Researcher: A glutamate on a helix of our target sits among arginine and tyrosine side chains from the binder, a nanobody. The target is a DUF6673 domain-containing protein from Lachnospiraceae, possibly just one domain of it.

Target sequence: MVIHGICLDFALYNADKDTKEKYFRELEKMQHLLKNVPHGNEQEKNKYLCDSIKQMFDSIFGEGAGVEVCGEENDLLLHMDAYEQLVNEQIRQQEQYNGIMERLGSMRKRK

Starting nanobody: DVQLQASGGGSVQAGGSLRLSCVASQNLDNFLILGWYRQVPGSQRERVALIISDFASYAGSVEGRFTISRDNAKNSIYLQMNNLKPEDSAVYYCRALGRGQYWGQGTQVTVSS

Modeller: That is the target's Glu84. Every structure and binding outcome here comes from computation, not experiment. Numbering runs sequentially along each chain, without an antibody scheme. All substitutions are in the binder, and each variant is compared with the parent sequence, the best design so far.

Researcher: Does R95P favour or disfavour binding?

Modeller: It strongly disfavours predicted binding. In CDR3, Arg95 forms a salt bridge with target Glu84 and a hydrogen bond to Asn88. The variant has no reliable pose. Proline can make neither interaction and may also distort the backbone.

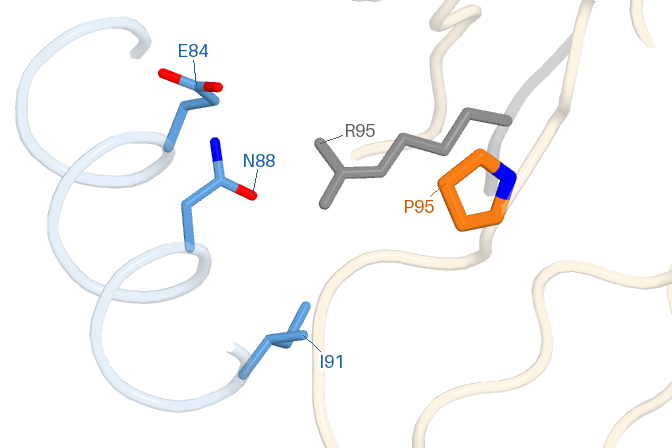
R95P beside target Glu84, Asn88 and Ile91, with the old side chain gray, the new one orange and target residues blue. Here and below, any dashes link polar atoms that lie close in one sampled model; the text counts only contacts that most of the models share.

Researcher: With I52D, would the binder hold on more firmly?

Modeller: No, far less firmly, by prediction. Ile52 in CDR2 rests against target Leu49, Leu76 and Met80. No convincing complex emerges with aspartate, probably because burying a charge in that hydrophobic patch is costly.

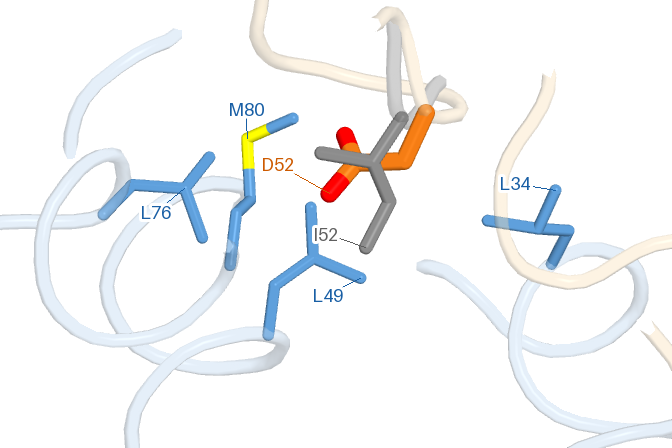
I52D laid onto the parent's pose, with target Leu34, Leu49, Leu76 and Met80.

Researcher: Do I33W, F55M and G98K together disrupt association?

Modeller: Yes, modelled association is severely disrupted. Ile33 in CDR1 contacts target Tyr83, Phe55 in CDR2 covers a patch including target Leu49 and Leu76, and Gly98 in CDR3 grazes target Leu27 and Gln31. The variant cannot be placed dependably, and no single substitution can be blamed.

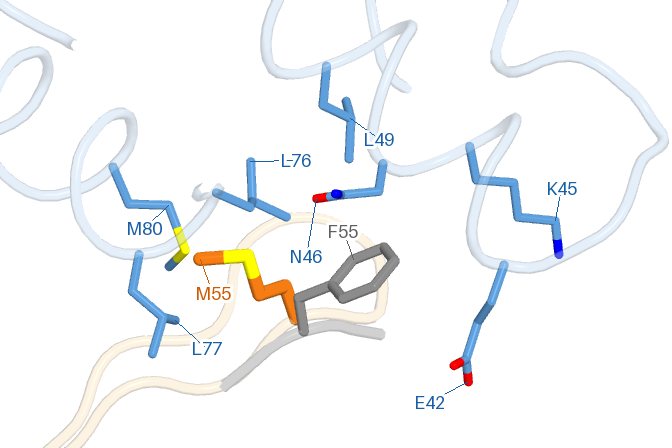
F55M laid onto the parent's pose, near target Lys45, Leu49 and Leu76.

Researcher: What happens with G98R alone?

Modeller: Predicted binding gets much weaker. Gly98 only brushes the target, yet arginine leaves no trustworthy pose. Perhaps the loop needs glycine's small size or flexibility.

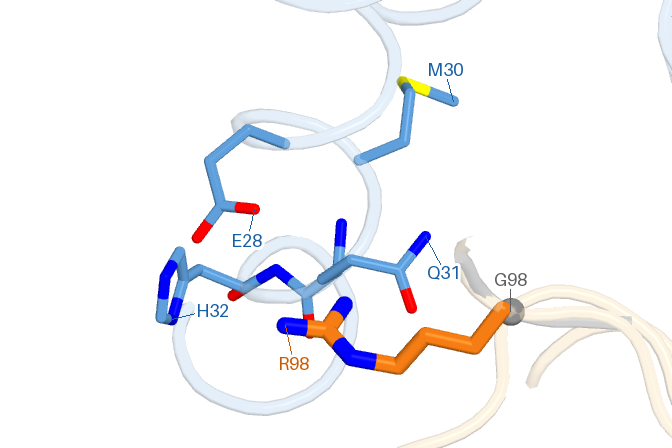
G98R laid onto the parent's pose, near target Glu28, Met30 and Gln31.

Researcher: Comment on whether I33H, G98Y and Q101F favour binding.

Modeller: They heavily disfavour it in the prediction. They replace the contact residues for target Tyr83 and, through CDR3's Gln101, target Ile91, and the new arrangement is uncertain. Losing Gly98 may contribute again, but its share is not isolated.

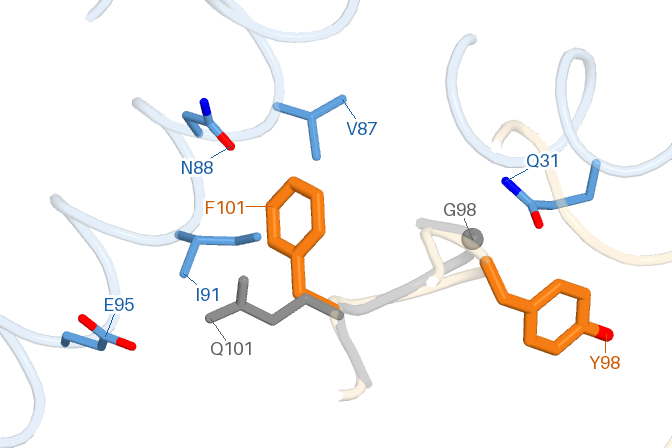
Q101F and G98Y laid onto the parent's pose, near target Gln31, Val87 and Ile91.

Researcher: Would I33Y, F55M and R95L give a firmer hold?

Modeller: No, a much looser one is expected. With no credible pose, the new contacts are unknown. Leucine cannot replace Arg95's salt bridge to target Glu84, though the other substitutions could matter too.

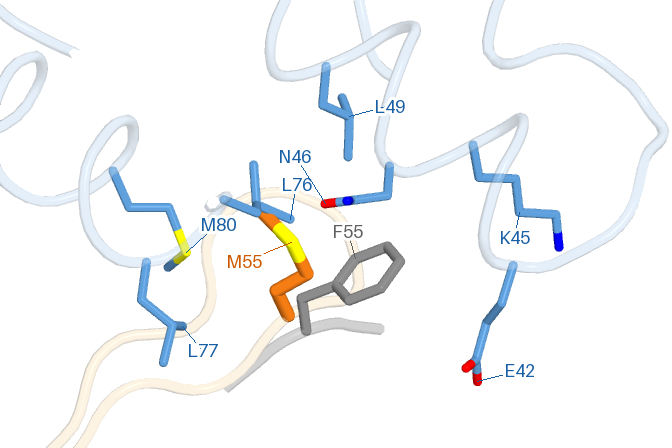
F55M laid onto the parent's pose, near target Asn46, Leu49 and Leu76.

Researcher: Does N30S disrupt association?

Modeller: No, computed association is essentially unaffected. Asn30 in CDR1 hydrogen-bonds to target Lys35, whereas serine just grazes target Gln31, so that bond seems dispensable. The starting design remains the parent sequence.

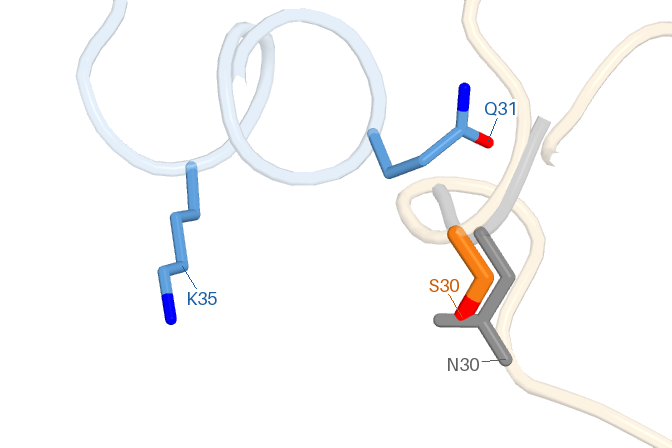
N30S with target Gln31 and Lys35.

Researcher: What happens if we go with I52L?

Modeller: Predicted binding improves greatly, and this becomes the parent sequence. Leucine keeps target Leu49 and Met80 but gives up Leu76, so the contacts alone do not explain the gain. Branching farther from the backbone may fit this hydrophobic patch better.

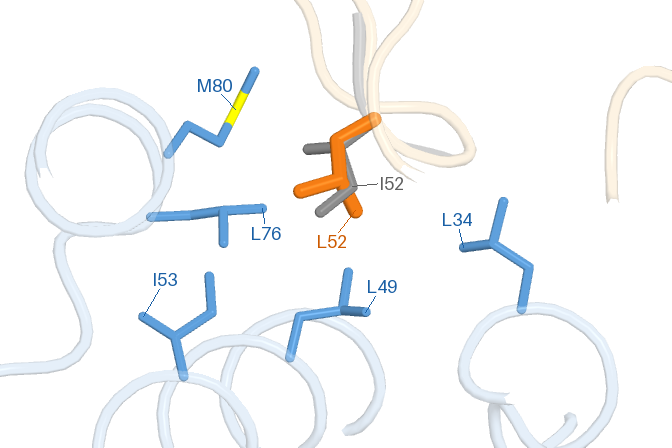
I52L with target Leu34, Leu49, Ile53, Leu76 and Met80.

Researcher: Do N30D, S53G and S57V favour or disfavour binding?

Modeller: They favour it in the model, and all are carried forward. In CDR2, Ser57 only skimmed target Leu77 and Met80, while valine packs against both and Leu76. Binder Gly53 grazes target Leu34, and Asp30 has no lasting contact. The pose also shifts, moving binder Leu32 from target Met30, Leu33 and Leu34 to Leu27, Gln31 and Val87. Valine's nonpolar surface plausibly helps, but the credit belongs to the set.

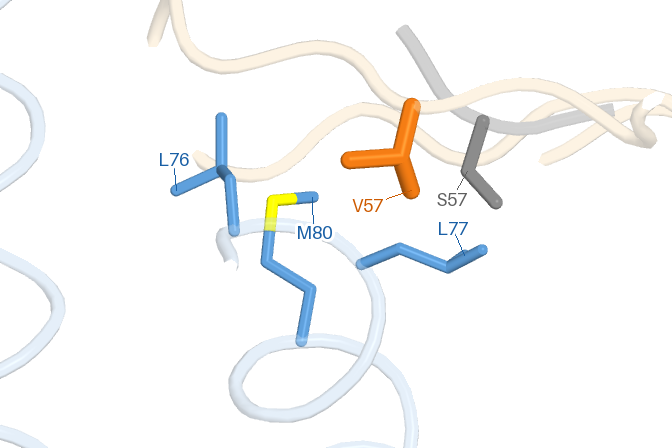
S57V with target Leu76, Leu77 and Met80.

Researcher: With L32Y, would the binder hold more firmly?

Modeller: Yes, more firmly, as modelled, so it joins the parent sequence. This CDR1 tyrosine retains leucine's packing against target Leu27, Gln31 and Val87 and adds a backbone hydrogen bond with Tyr83. Binder Gly98 gains one with target Gln90, and Gln101 meets target Ile91, although Phe55 leaves target Met80. The added bonds may steady the complex.

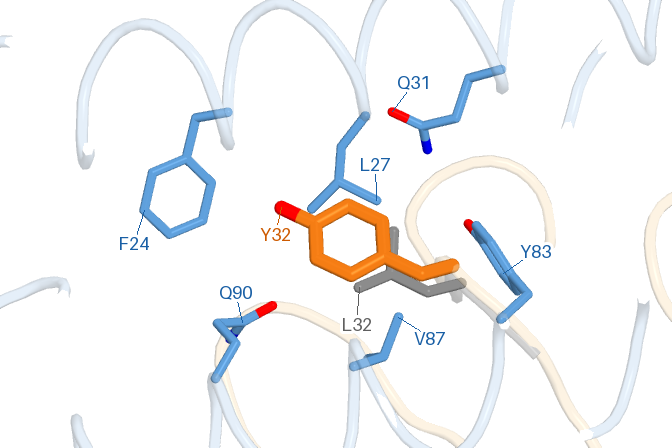
L32Y with target Leu27, Gln31, Tyr83 and Val87.

Researcher: Do Y32D, Y58G and R99A disrupt association?

Modeller: Yes, the predicted disruption is large. Asp32 keeps only target Gln31, losing Leu27, Val87 and the Tyr83 bond. Binder Tyr58 in CDR2 and Arg99 in CDR3 had marginal contacts, so losing the ring at 32 is a plausible cause, though not an isolated one.

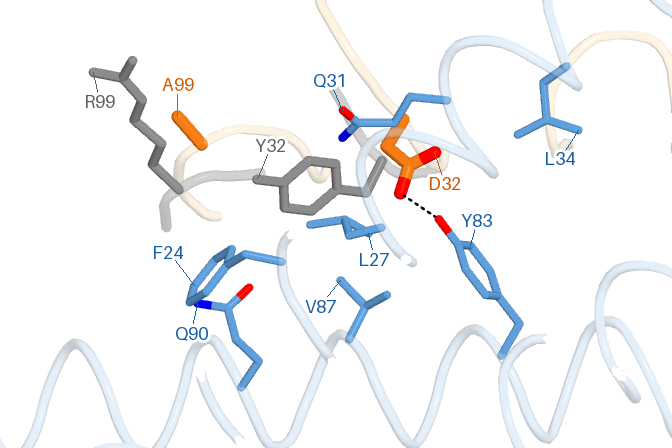
Y32D and R99A with target Leu27, Gln31, Tyr83, Val87 and Gln90.

Researcher: What happens with G53L, F55Y and V57N?

Modeller: Expected binding gets far weaker. Leu53 gains packing against target Leu34 and Val37, while Tyr55 loses those and Lys45 but hydrogen-bonds to target Glu42. Asn57 retains only target Leu77, and binder Tyr32 loses its bond with target Tyr83. Together, the substitutions may fit this largely nonpolar surface poorly.

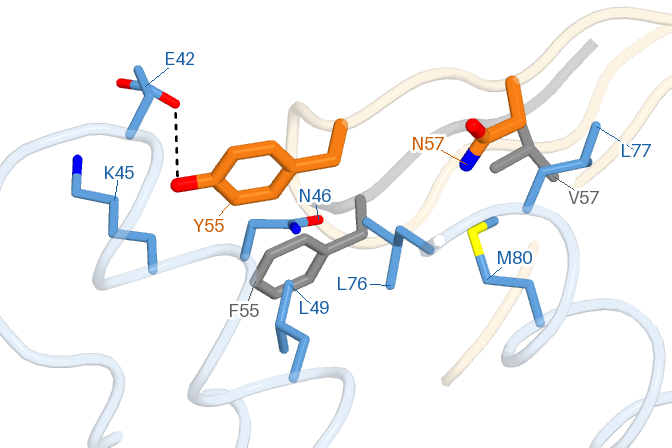
F55Y and V57N with target Glu42, Leu49, Leu76 and Leu77.

Researcher: Does D30E favour or disfavour binding?

Modeller: It does neither in the prediction, so Asp30 stays. Both side chains hardly reach target Gln31, which suggests a peripheral position.

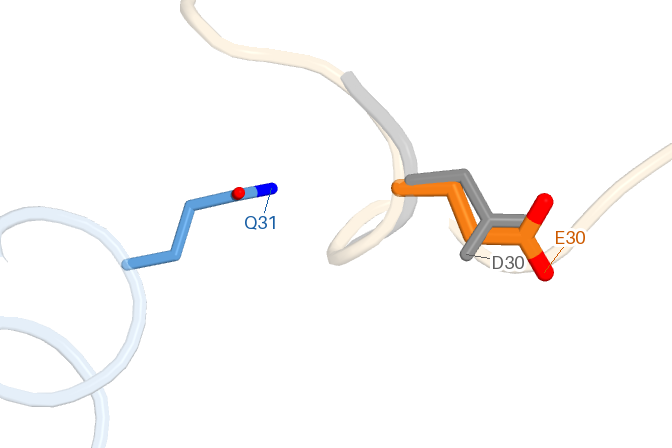
D30E with target Gln31.

Researcher: Would V57I tighten the hold?

Modeller: No, the modelled hold is about as firm as before. Isoleucine covers the same target Leu76, Leu77 and Met80, so its extra carbon apparently adds little. Val57 stays.

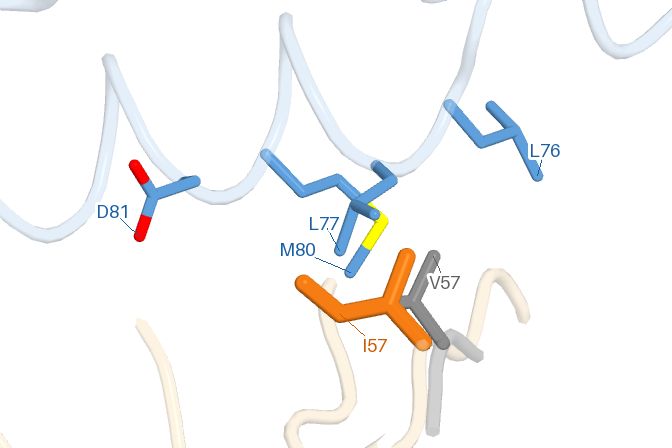
V57I with target Leu76, Leu77, Met80 and Asp81.

Researcher: Does G100K disrupt association?

Modeller: No, predicted association is about the same. Either residue at this CDR3 position merely brushes target Ile91. Binder Arg99 gains a backbone hydrogen bond with target Gln90, without evident benefit, and the parent sequence stands.

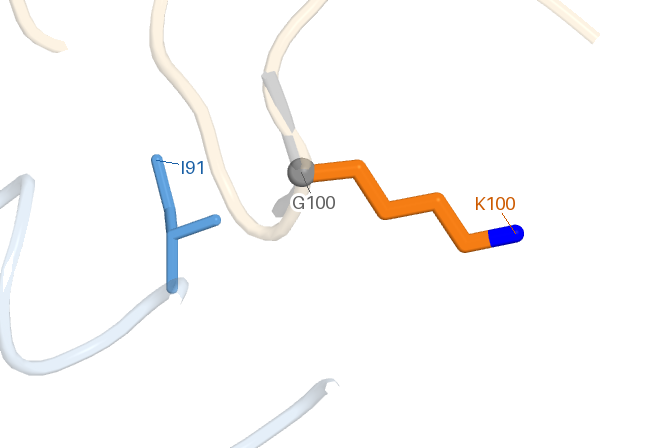
G100K with target Ile91.

Researcher: What happens if we take L50F?

Modeller: Computed binding gets weaker. Leu50 in CDR2 lies against target Glu84, and phenylalanine adds Met80. However, binder Asp29, Tyr32 and Gly98 lose their backbone hydrogen bonds with target Gln31, Tyr83 and Gln90, respectively. The larger ring may nudge the other loops out of place.

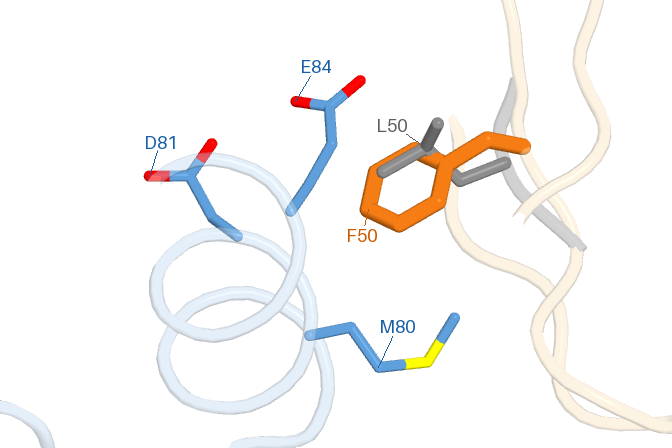
L50F with target Met80, Asp81 and Glu84.

Researcher: Comment on whether Q101D favours or disfavours binding.

Modeller: It is predicted to do neither, and Gln101 stays. Glutamine packs against target Ile91 and hydrogen-bonds to Glu95, while aspartate scarcely reaches either. Binder Gly98 also loses its bond, but Leu97 gains contact with target Asn88, which may compensate.

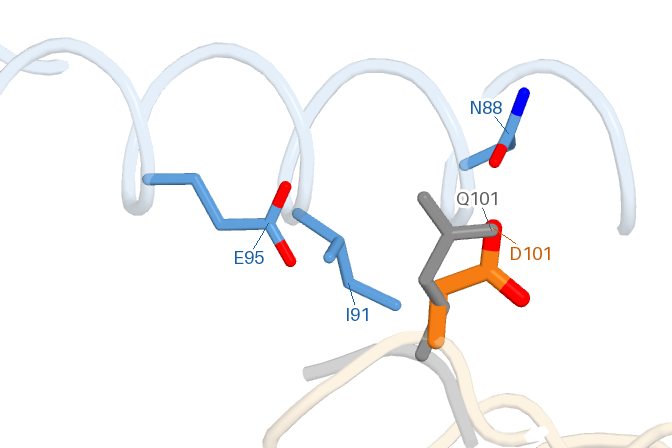
Q101D with target Asn88, Ile91 and Glu95.

Researcher: With Y32F, L52I and F55K, would the binder hold more firmly?

Modeller: No, far less firmly, according to the prediction. Phe32 contacts target Tyr83 but loses tyrosine's bond and other packing. Ile52 loses target Tyr83. Lys55 forms a salt bridge with target Glu42 but leaves Leu34 and Val37. Reversing the earlier gain at 52 probably contributes, although the effects are mixed together.

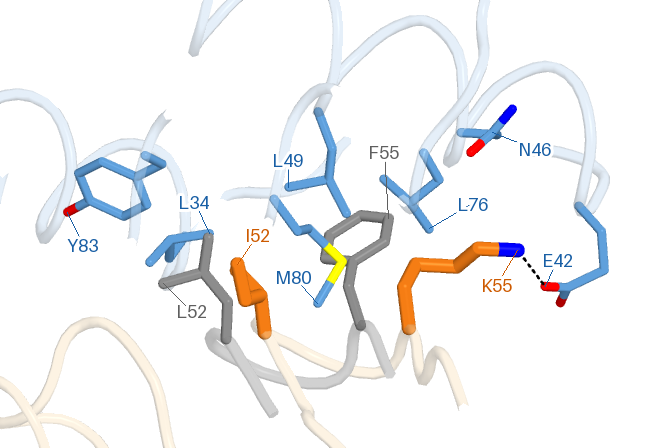
F55K and L52I with target Leu34, Glu42, Leu49, Met80 and Tyr83.

Researcher: Which design is best overall?

Modeller: The one carrying N30D, L32Y, I52L, S53G and S57V. It is predicted to bind far better than the start, with a confidently modelled interface.

Final sequence: DVQLQASGGGSVQAGGSLRLSCVASQNLDDFYILGWYRQVPGSQRERVALILGDFAVYAGSVEGRFTISRDNAKNSIYLQMNNLKPEDSAVYYCRALGRGQYWGQGTQVTVSS

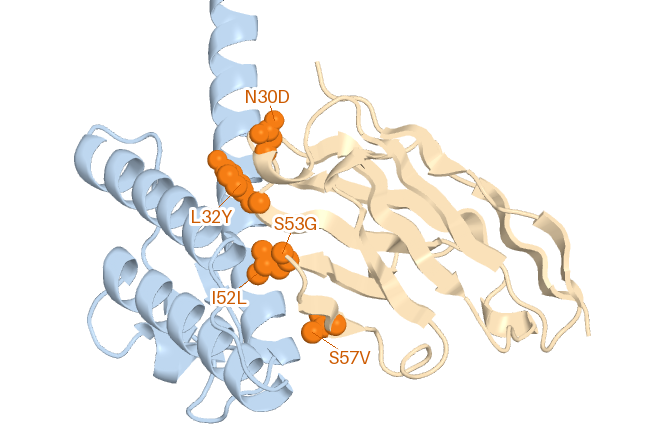
The whole final complex, with the target pale blue, the binder pale orange and side chains that differ from the start as orange spheres.

Researcher: What does this target want from a binder?

Modeller: The predictions favour nonpolar CDR2 side chains over target Leu34, Leu49, Leu76, Leu77 and Met80: leucine at 52, phenylalanine at 55, and valine or isoleucine at 57. The case for Phe55 is less direct, since it changes only alongside other residues. In CDR1, they favour Tyr32 against target Leu27, Gln31 and Val87, with Ile33 beside target Tyr83.

They also favour keeping the polar network around target Glu84, supplied by binder Arg95 and framework Tyr37 and Arg47, though those framework residues are never varied. Binder positions 30, 100 and 101 tolerate the single substitutions tried.

The predictions argue against aspartate at 52, proline at 95, phenylalanine at 50 and large residues at 98, and against combinations that trade hydrophobic packing for a polar contact with target Glu42.